# Shaping a helical minibinder against a peroxiredoxin

The starting design is a 94-residue minibinder that lays two helices and their connecting loop against the thioredoxin-dependent peroxiredoxin of Mesoplasma lactucae ATCC 49193. All structures and binding effects described here are predictions from computer models, not measurements.

Target sequence: MAKVLTDLNVKELSGTNGLVVFFYPRANAGPCSIEVNVFNHKLPDIQALGYNVVGVSLDDVKTNEEFAKKEGLNYDLVADHDQKVTKKFNDLGAFDIDGKHIPIAERTTYILDKDGNIQVTLKDVQPITAATDVIKAIEGIKK

Starting binder: SNNDDEALFMMKIKAKEYKEVVELFDEYENDEDSDIDLLRKVLEKIDKEFDEIIEEIEELFKKADPEAKEKFDDLKKEMEEERRVIRIILRRLQ

Here is the predicted structure of the unmutated complex.
């Protein structure tokens, strides 16, 4: 049962080996719906590797709660509306349309160890392959 | 009007986000790691959301000032075209 959090606590969220933190630009957008579903589908495989999964976006708590419920997610989301987590990872970007600048989290996935150190950064993630890319990256660490 | 301009802007954002789904599948090559059944189910839900978006554009069209009506109609036609592509993709995933 998914919970929507307002901060990222690696020690509370981590599995035995670490935490997968994936940032997504906007709840309910088509590409983000694909991305959250592929992570949800592969969650047991990622957990078997010792990692938990958390998603992060700038959407508020209510929006992310509706998103998690609509998509039936089994992992937690962080509603980073004040941008603190996204700025800490230097993952803040913008969506520019019709001359308006809308801040977003860029679609980057970070694989953290238990202490919160970044082991792998996956930039410009393809939503369809997001979860399998993470699994391959984690397996590369264990070599 | 200002109301029409704001509504059109919000609908353009939605349209862009759904158009991006089509682009993801154009670039996607099916491989052994893919769960075709999952992708089909997600895309079927997105196709249904296209219906809801098109209906919303139609309601905005009915209420819009004459100057804005053409812009809403153009956006509706764009969304209908993207939906046709989504349905082609769905047939190929079956």
């Amino acid at each position: 049962m998914a919970k929507v959090l307002t901060d990222l606590n690696v020690k509370e969220l981590s599995g035995t080996n670490g935490l997968v933190v994936f940032f997504y630009p906007r709840a309910n957008a088509g590409p983000c719906s694909i991305e959250v579903n592929v992570f949800n589908h592969k969650l047991p495989d990622i957990q078997a590797l010792g990692y938990n999964v958390v998603g992060v976006s700038l959407d508020d708590v209510k929006t992310n709660e509706e998103f998690a419920k609509k998509e039936g997610l089994n992992y937690d989301l962080v509603a980073d509306h004040d941008q603190k987590v996204t700025k800490k990872f230097n993952d803040l970007g913008a969506f520019d349309i019709d001359g308006k600048h809308i801040p977003i989290a860029e679609r980057t996935t970070y694989i953290l160890d238990k202490d919160g150190n970044i082991q792998v950064t996956l930039k410009d993630v393809q939503p369809i392959t997001a979860a399998t890319d993470v699994i391959k990256a984690i397996e590369g660490i264990k070599k | 009007s200002n109301n029409d301009d704001e509504a059109l802007f919000m609908m353009k954002i939605k349209a862009k986000e759904y158009k991006e789904v089509v682009e993801l599948f154009d670039e996607y090559e099916n491989d052994e790691d893919s769960d075709i059944d999952l992708l089909r189910k997600v895309l079927e839900k997105i196709d249904k959301e296209f219906d809801e978006i098109i209906e919303e554009i139609e309601e905005l069209f009915k209420k819009a000032d004459p100057e804005a009506k053409e812009k809403f109609d153009d956006l509706k036609k764009e969304m209908e075209e993207e939906r046709r592509v989504i349905r082609i993709i769905l047939r190929r995933l079956q």

Helix 1 runs from the target's strand residues F95, I97 and I102, past R26 and P31, to the loop bearing I128. Helix 2 rests against target I34, N37 and V38 and forms salt bridges with K70 and E71. Each round mutates the current lead, initially this design, and is compared with it.

## Round 1: I13V, F25L and E49K

Together, I13V, F25L and E49K are predicted to be neutral, and none is kept. In helix 1, the shorter V13 holds target I97 but gives up F95, while L25 retains target I128 and adds I34. In helix 2, the charge reversal at 49 trades a salt bridge with target K70 for one with E71, leaving two lysines close together. Gains and losses may cancel.

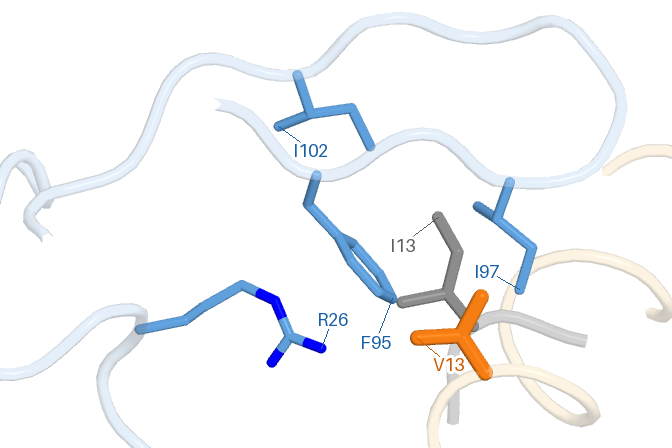
I13V beside target R26, F95, I97 and I102, with the old side chain gray, the new one orange and target residues blue. Here and below, any dashes link polar atoms that lie close in one sampled model; only those that persist from model to model count as bonds in the text.

## Round 2: M10E

M10E gives a better predicted binder and becomes the current lead. Neither side chain at this helix 1 position makes a persistent target contact. Elsewhere, binder I13 gains target I102, and binder L24 gains a backbone hydrogen bond to target Q126. The benefit may be indirect, since glutamate tolerates solvent better than methionine.

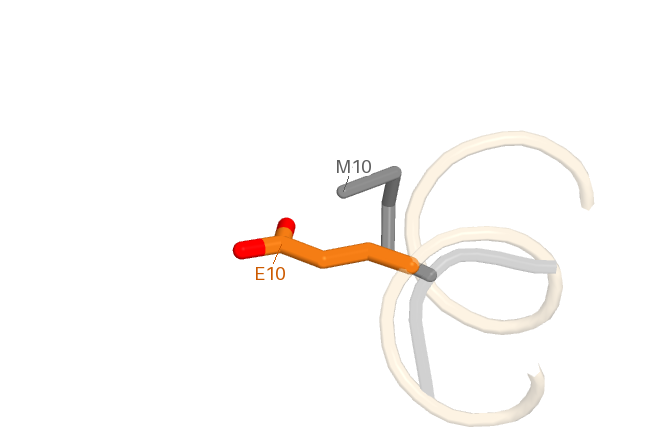
M10E, with no target residue near enough to be drawn.

## Round 3: I13R

I13R comes out behind in the prediction and is dropped. Isoleucine lies against target F95, I97 and I102. Arginine keeps F95 and I102 but exchanges I97 for R26, bringing positive charges together, and binder L24 loses its hydrogen bond. Repulsion and lost nonpolar contact plausibly count against it in this setting.

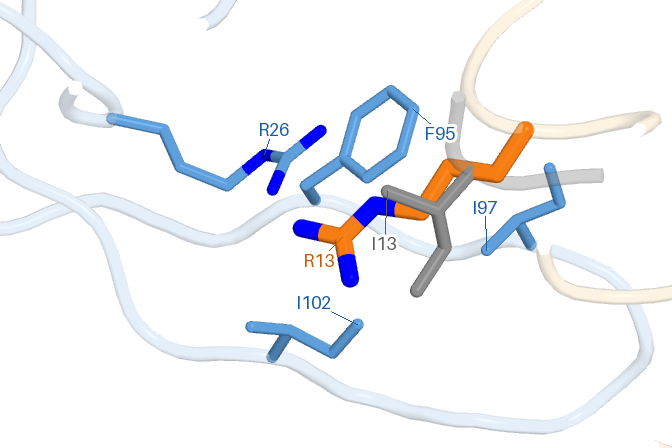
I13R with target R26, F95, I97 and I102.

## Round 4: F9L

F9L is predicted to be beneficial and joins M10E in the current lead. Leucine, early in helix 1, preserves the contacts with target I97 and K100, although both it and binder I13 let go of target I102. An aromatic ring appears unnecessary here, but the contacts do not explain the improvement.

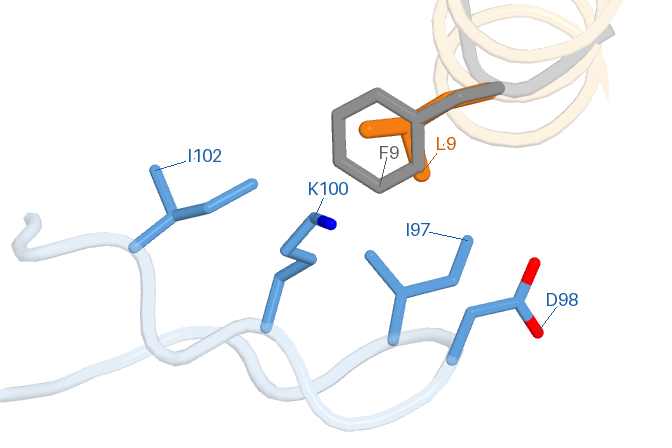
F9L with target I97, D98, K100 and I102.

## Round 5: V21A, F25L and V42L

Combining V21A, F25L and V42L yields a poorer predicted binder, which is set aside. A21 still meets target G30 and P31 but falls short of I34. L25 moves from target I128 to I34, while L42 in helix 2 keeps I34 and trades N37 for I128. Binder D35 also loses target H41. The nonpolar core is rearranged, with no single mutation identifiable as the cause of the decline.

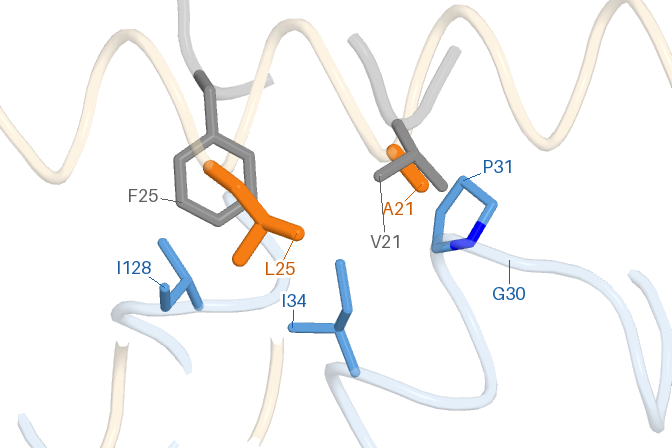
V21A and F25L with target G30, P31, I34 and I128.

## Round 6: K16M

The prediction puts K16M behind, so lysine stays. The hydrocarbon stem of this helix 1 lysine rests on target F95, whereas methionine only grazes I97. A more hydrophobic side chain presumably offers little unless it settles against a partner.

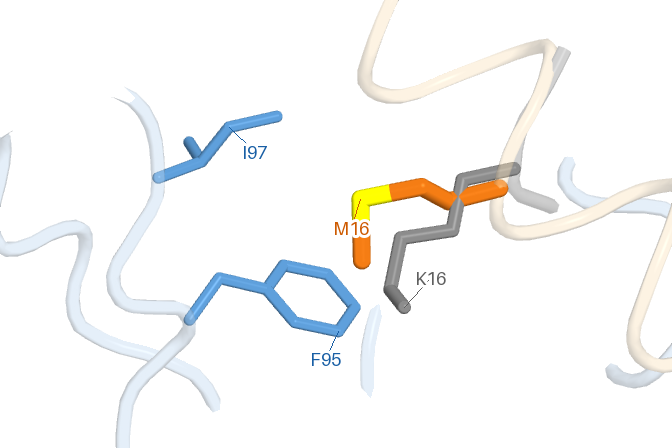
K16M with target F95 and I97.

## Round 7: F25L

On its own, F25L is predicted to be deleterious and is not adopted. Position 25 again leaves target I128 for I34. Binder L24 picks up I128 but loses target P31, and the hydrogen bond from binder D35 to target H41 disappears. The larger ring may cover I128 more dependably: leucine kept that contact only in the neutral combination of round 1.

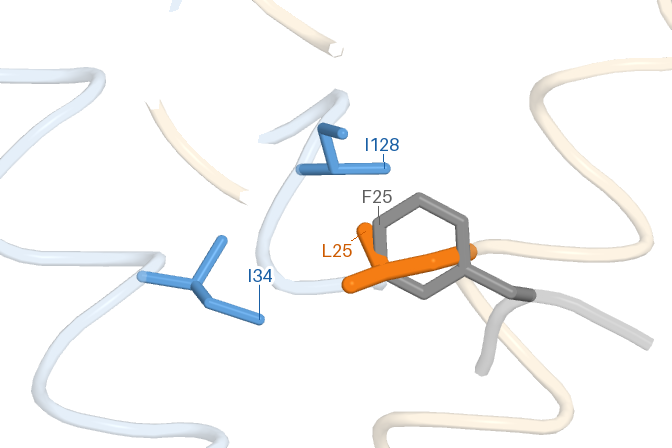
F25L with target I34 and I128.

## Round 8: E17D, V21A and D35S

E17D, V21A and D35S together come out behind in the prediction, and all are discarded. D17 in helix 1 keeps the salt bridge to target R26 but no longer lies against that side chain. A21 again misses target I34, and S35 in the loop loses the hydrogen bond to target H41. Each shortening removes contact, though their separate costs are unresolved.

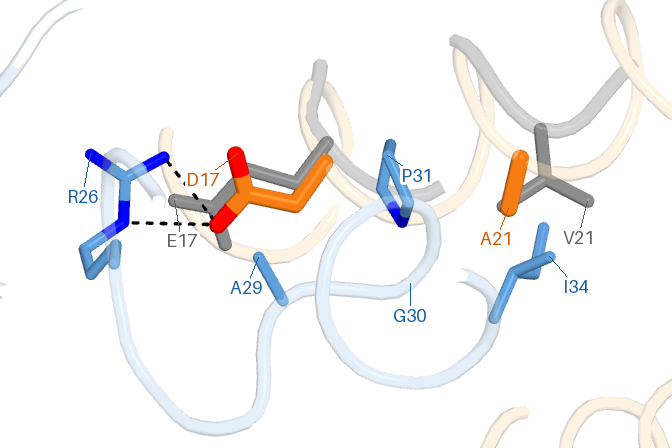
E17D and V21A with target R26, A29, G30, P31 and I34.

## Round 9: V42P

V42P makes a poorer predicted binder and is left behind. Valine touches both target I34 and N37, proline only N37. Proline also lacks the amide hydrogen needed for helical hydrogen bonding, so distortion of helix 2 may compound the loss.

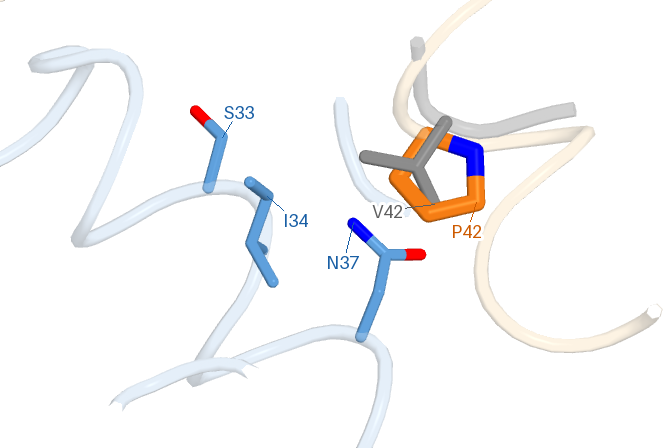
V42P with target S33, I34 and N37.

## Round 10: Y18H, V21Q and F25M

Y18H, V21Q and F25M are jointly predicted to be strongly deleterious, and the current lead stands. Beforehand, Y18 skims target N28 and G30, V21 covers target G30, P31 and I34, and F25 meets target I128. The mutant cannot be placed reliably on the target, so its contacts are unknown. A polar amide facing a nonpolar patch is one possible cause, but all three positions changed at once.

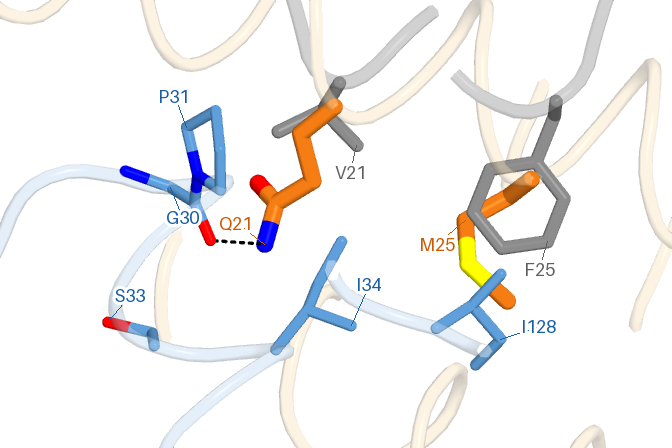
V21Q and F25M with target G30, P31, S33, I34 and I128.

## Round 11: L24M

L24M falls far behind in the prediction and is rejected. Methionine, late in helix 1, keeps target P31 and P127 and adds I34 and I128, but the backbone hydrogen bond to target Q126 is lost. Branched leucine may seat the helix more precisely than flexible methionine, although the contacts hardly account for so large a decline.

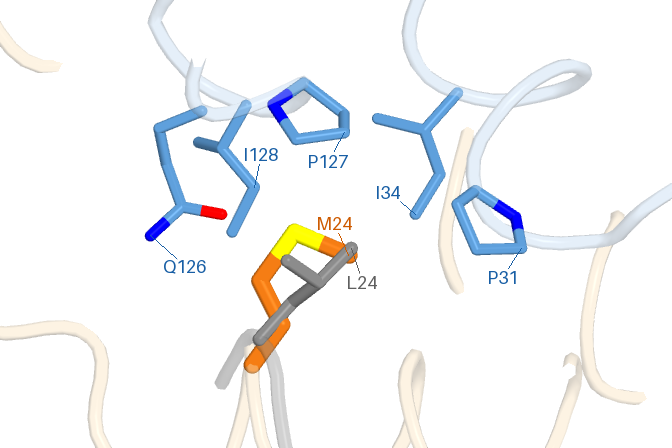
L24M with target P31, I34, Q126, P127 and I128.

## Round 12: S34R

With S34R the design is a poorer predicted binder, so serine remains. This loop serine brushes target I128, while arginine finds no lasting partner. Binder Y18 and Y28 gain contacts, but binder I46 loses target G30. The bulkier residue may shift the loop and adjoining helices unfavorably.

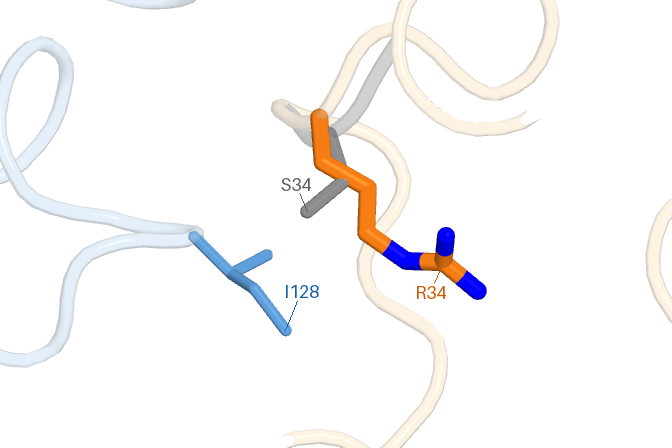
S34R with target I128.

## Round 13: V42Q

V42Q is predicted to be deleterious and goes no further. Glutamine stays against target I34 and hydrogen-bonds to its backbone, but loses N37. One turn along, binder I46 parts from target G30 and I34. The new bond apparently fails to repay the disturbed packing.

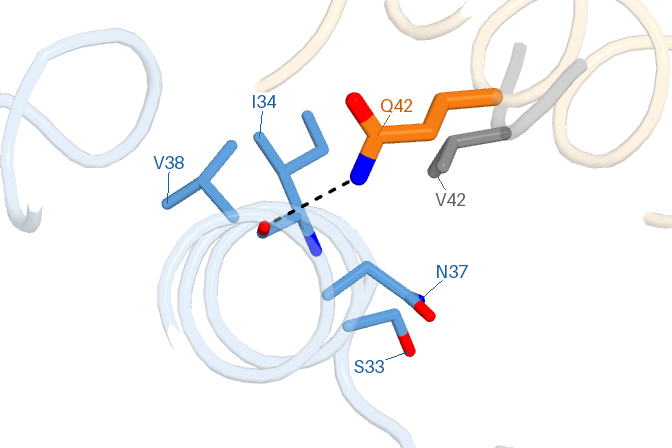
V42Q with target S33, I34, N37 and V38.

## Round 14: I13R, K16M and V85K

I13R, K16M and V85K together come out ahead in the prediction, and all enter the current lead. R13 again leaves target I97 and lies against F95, I102 and the like-charged R26. This time M16 settles on both target F95 and I97. Position 85, in helix 3, has no regular target contact before or after. Binder E20 and L24 gain packing with target P31 and Q126, respectively.

I13R and K16M each fared worse alone. Methionine may now cover the surface that position 13 vacates, but V85K could also contribute, and round 3 preceded F9L. The credit belongs to the combination.

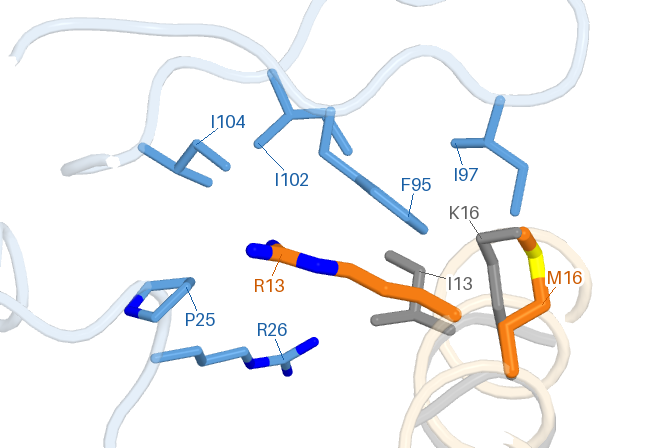
I13R and K16M with target P25, R26, F95, I97, I102 and I104.

## Round 15: D33Y

D33Y is predicted to be neutral and is not retained. This loop position exchanges contact with target T132 for T129. Trading one threonine for another at the rim seems to offer the aromatic ring no advantage.

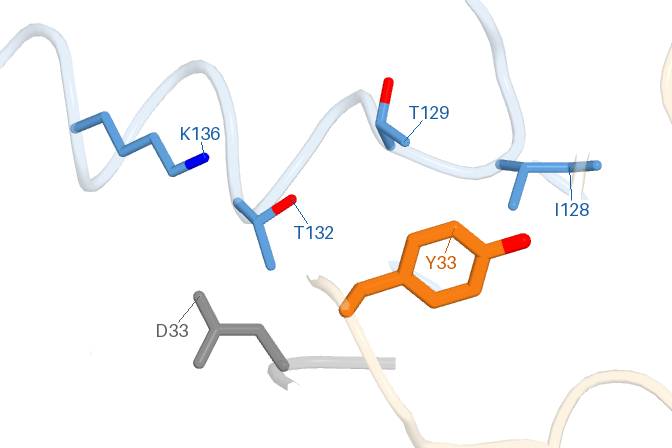
D33Y with target I128, T129, T132 and K136.

## Round 16: K45Q

K45Q comes out level in the prediction, leaving the current lead unchanged. The salt bridge from helix 2 to target E71 gives way to a glancing contact with K70. This ion pair probably contributes little, as is common where water competes for the charges.

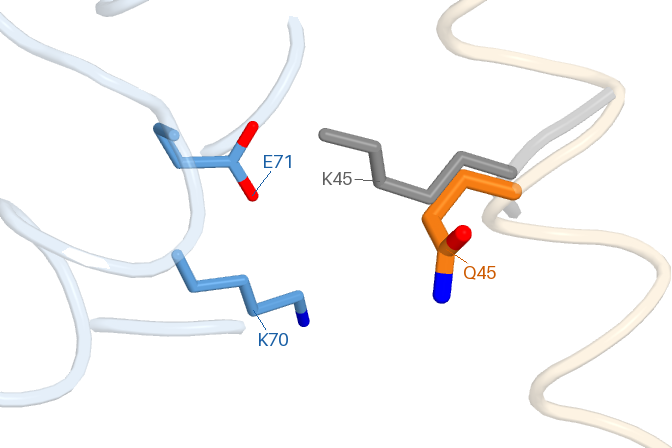
K45Q with target K70 and E71.

## Round 17: D35S

Alone, D35S is neither a better nor a poorer predicted binder, and aspartate is kept. Serine surrenders the hydrogen bond and packing with target H41, only brushing H41 and K42. The bond thus looks dispensable here, which suggests that the decline in round 8 owed more to E17D or V21A, although the background differs.

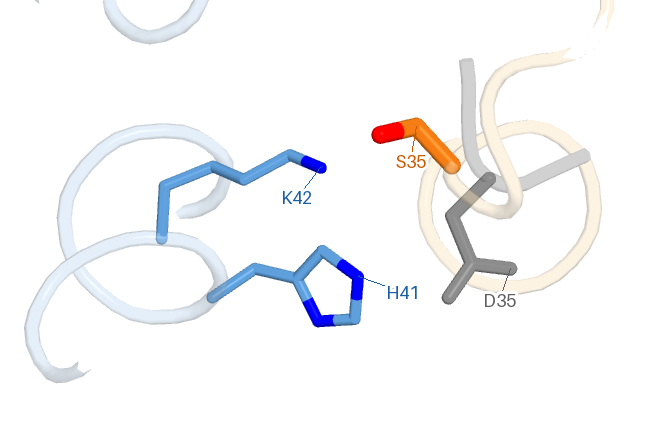
D35S with target H41 and K42.

## What the target wants from a binder

The best design overall comes from round 14 and carries F9L, M10E, I13R, K16M and V85K. It is a far better predicted binder than the start, with a confidently modelled interface.

Final binder: SNNDDEALLEMKRKAMEYKEVVELFDEYENDEDSDIDLLRKVLEKIDKEFDEIIEEIEELFKKADPEAKEKFDDLKKEMEEERRKIRIILRRLQ

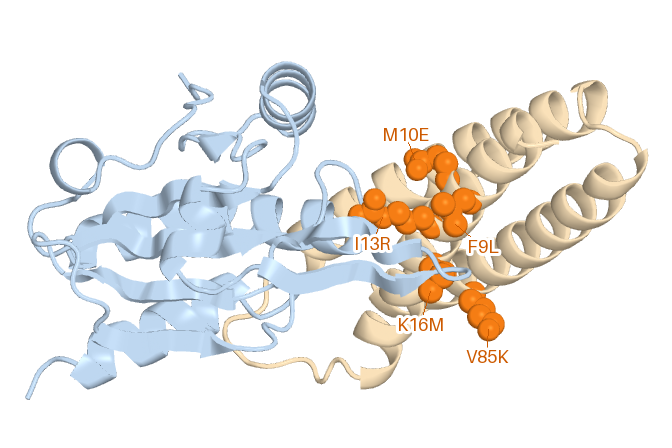
The whole final complex, with the target pale blue, the binder pale orange and side chains that differ from the start shown as orange spheres.

The predictions favor a closely fitted nonpolar center over target P31, I34 and I128. On the binder, that means valine at 21, leucine at 24 with its backbone bond to target Q126, phenylalanine at 25, and a compact, helix-compatible valine at 42. The evidence for V21 comes only from combined mutations.

Over the target's F95 and I97, the predictions favor leucine at binder position 9, and R13 with M16 when introduced together alongside K85. Glutamates at binder positions 10 and 17 both pair with target R26 in the final model, perhaps offsetting the charge of R13. Binder positions 33, 35 and 45 each tolerate the single replacement tested.

Mutations to avoid on this evidence are L24M above all, proline or glutamine at 42, arginine at 34, the Y18H, V21Q and F25M combination, and F25L, I13R or K16M alone. Added contacts are not enough: the predictions favor side chains that fit the target while leaving their neighbors well seated.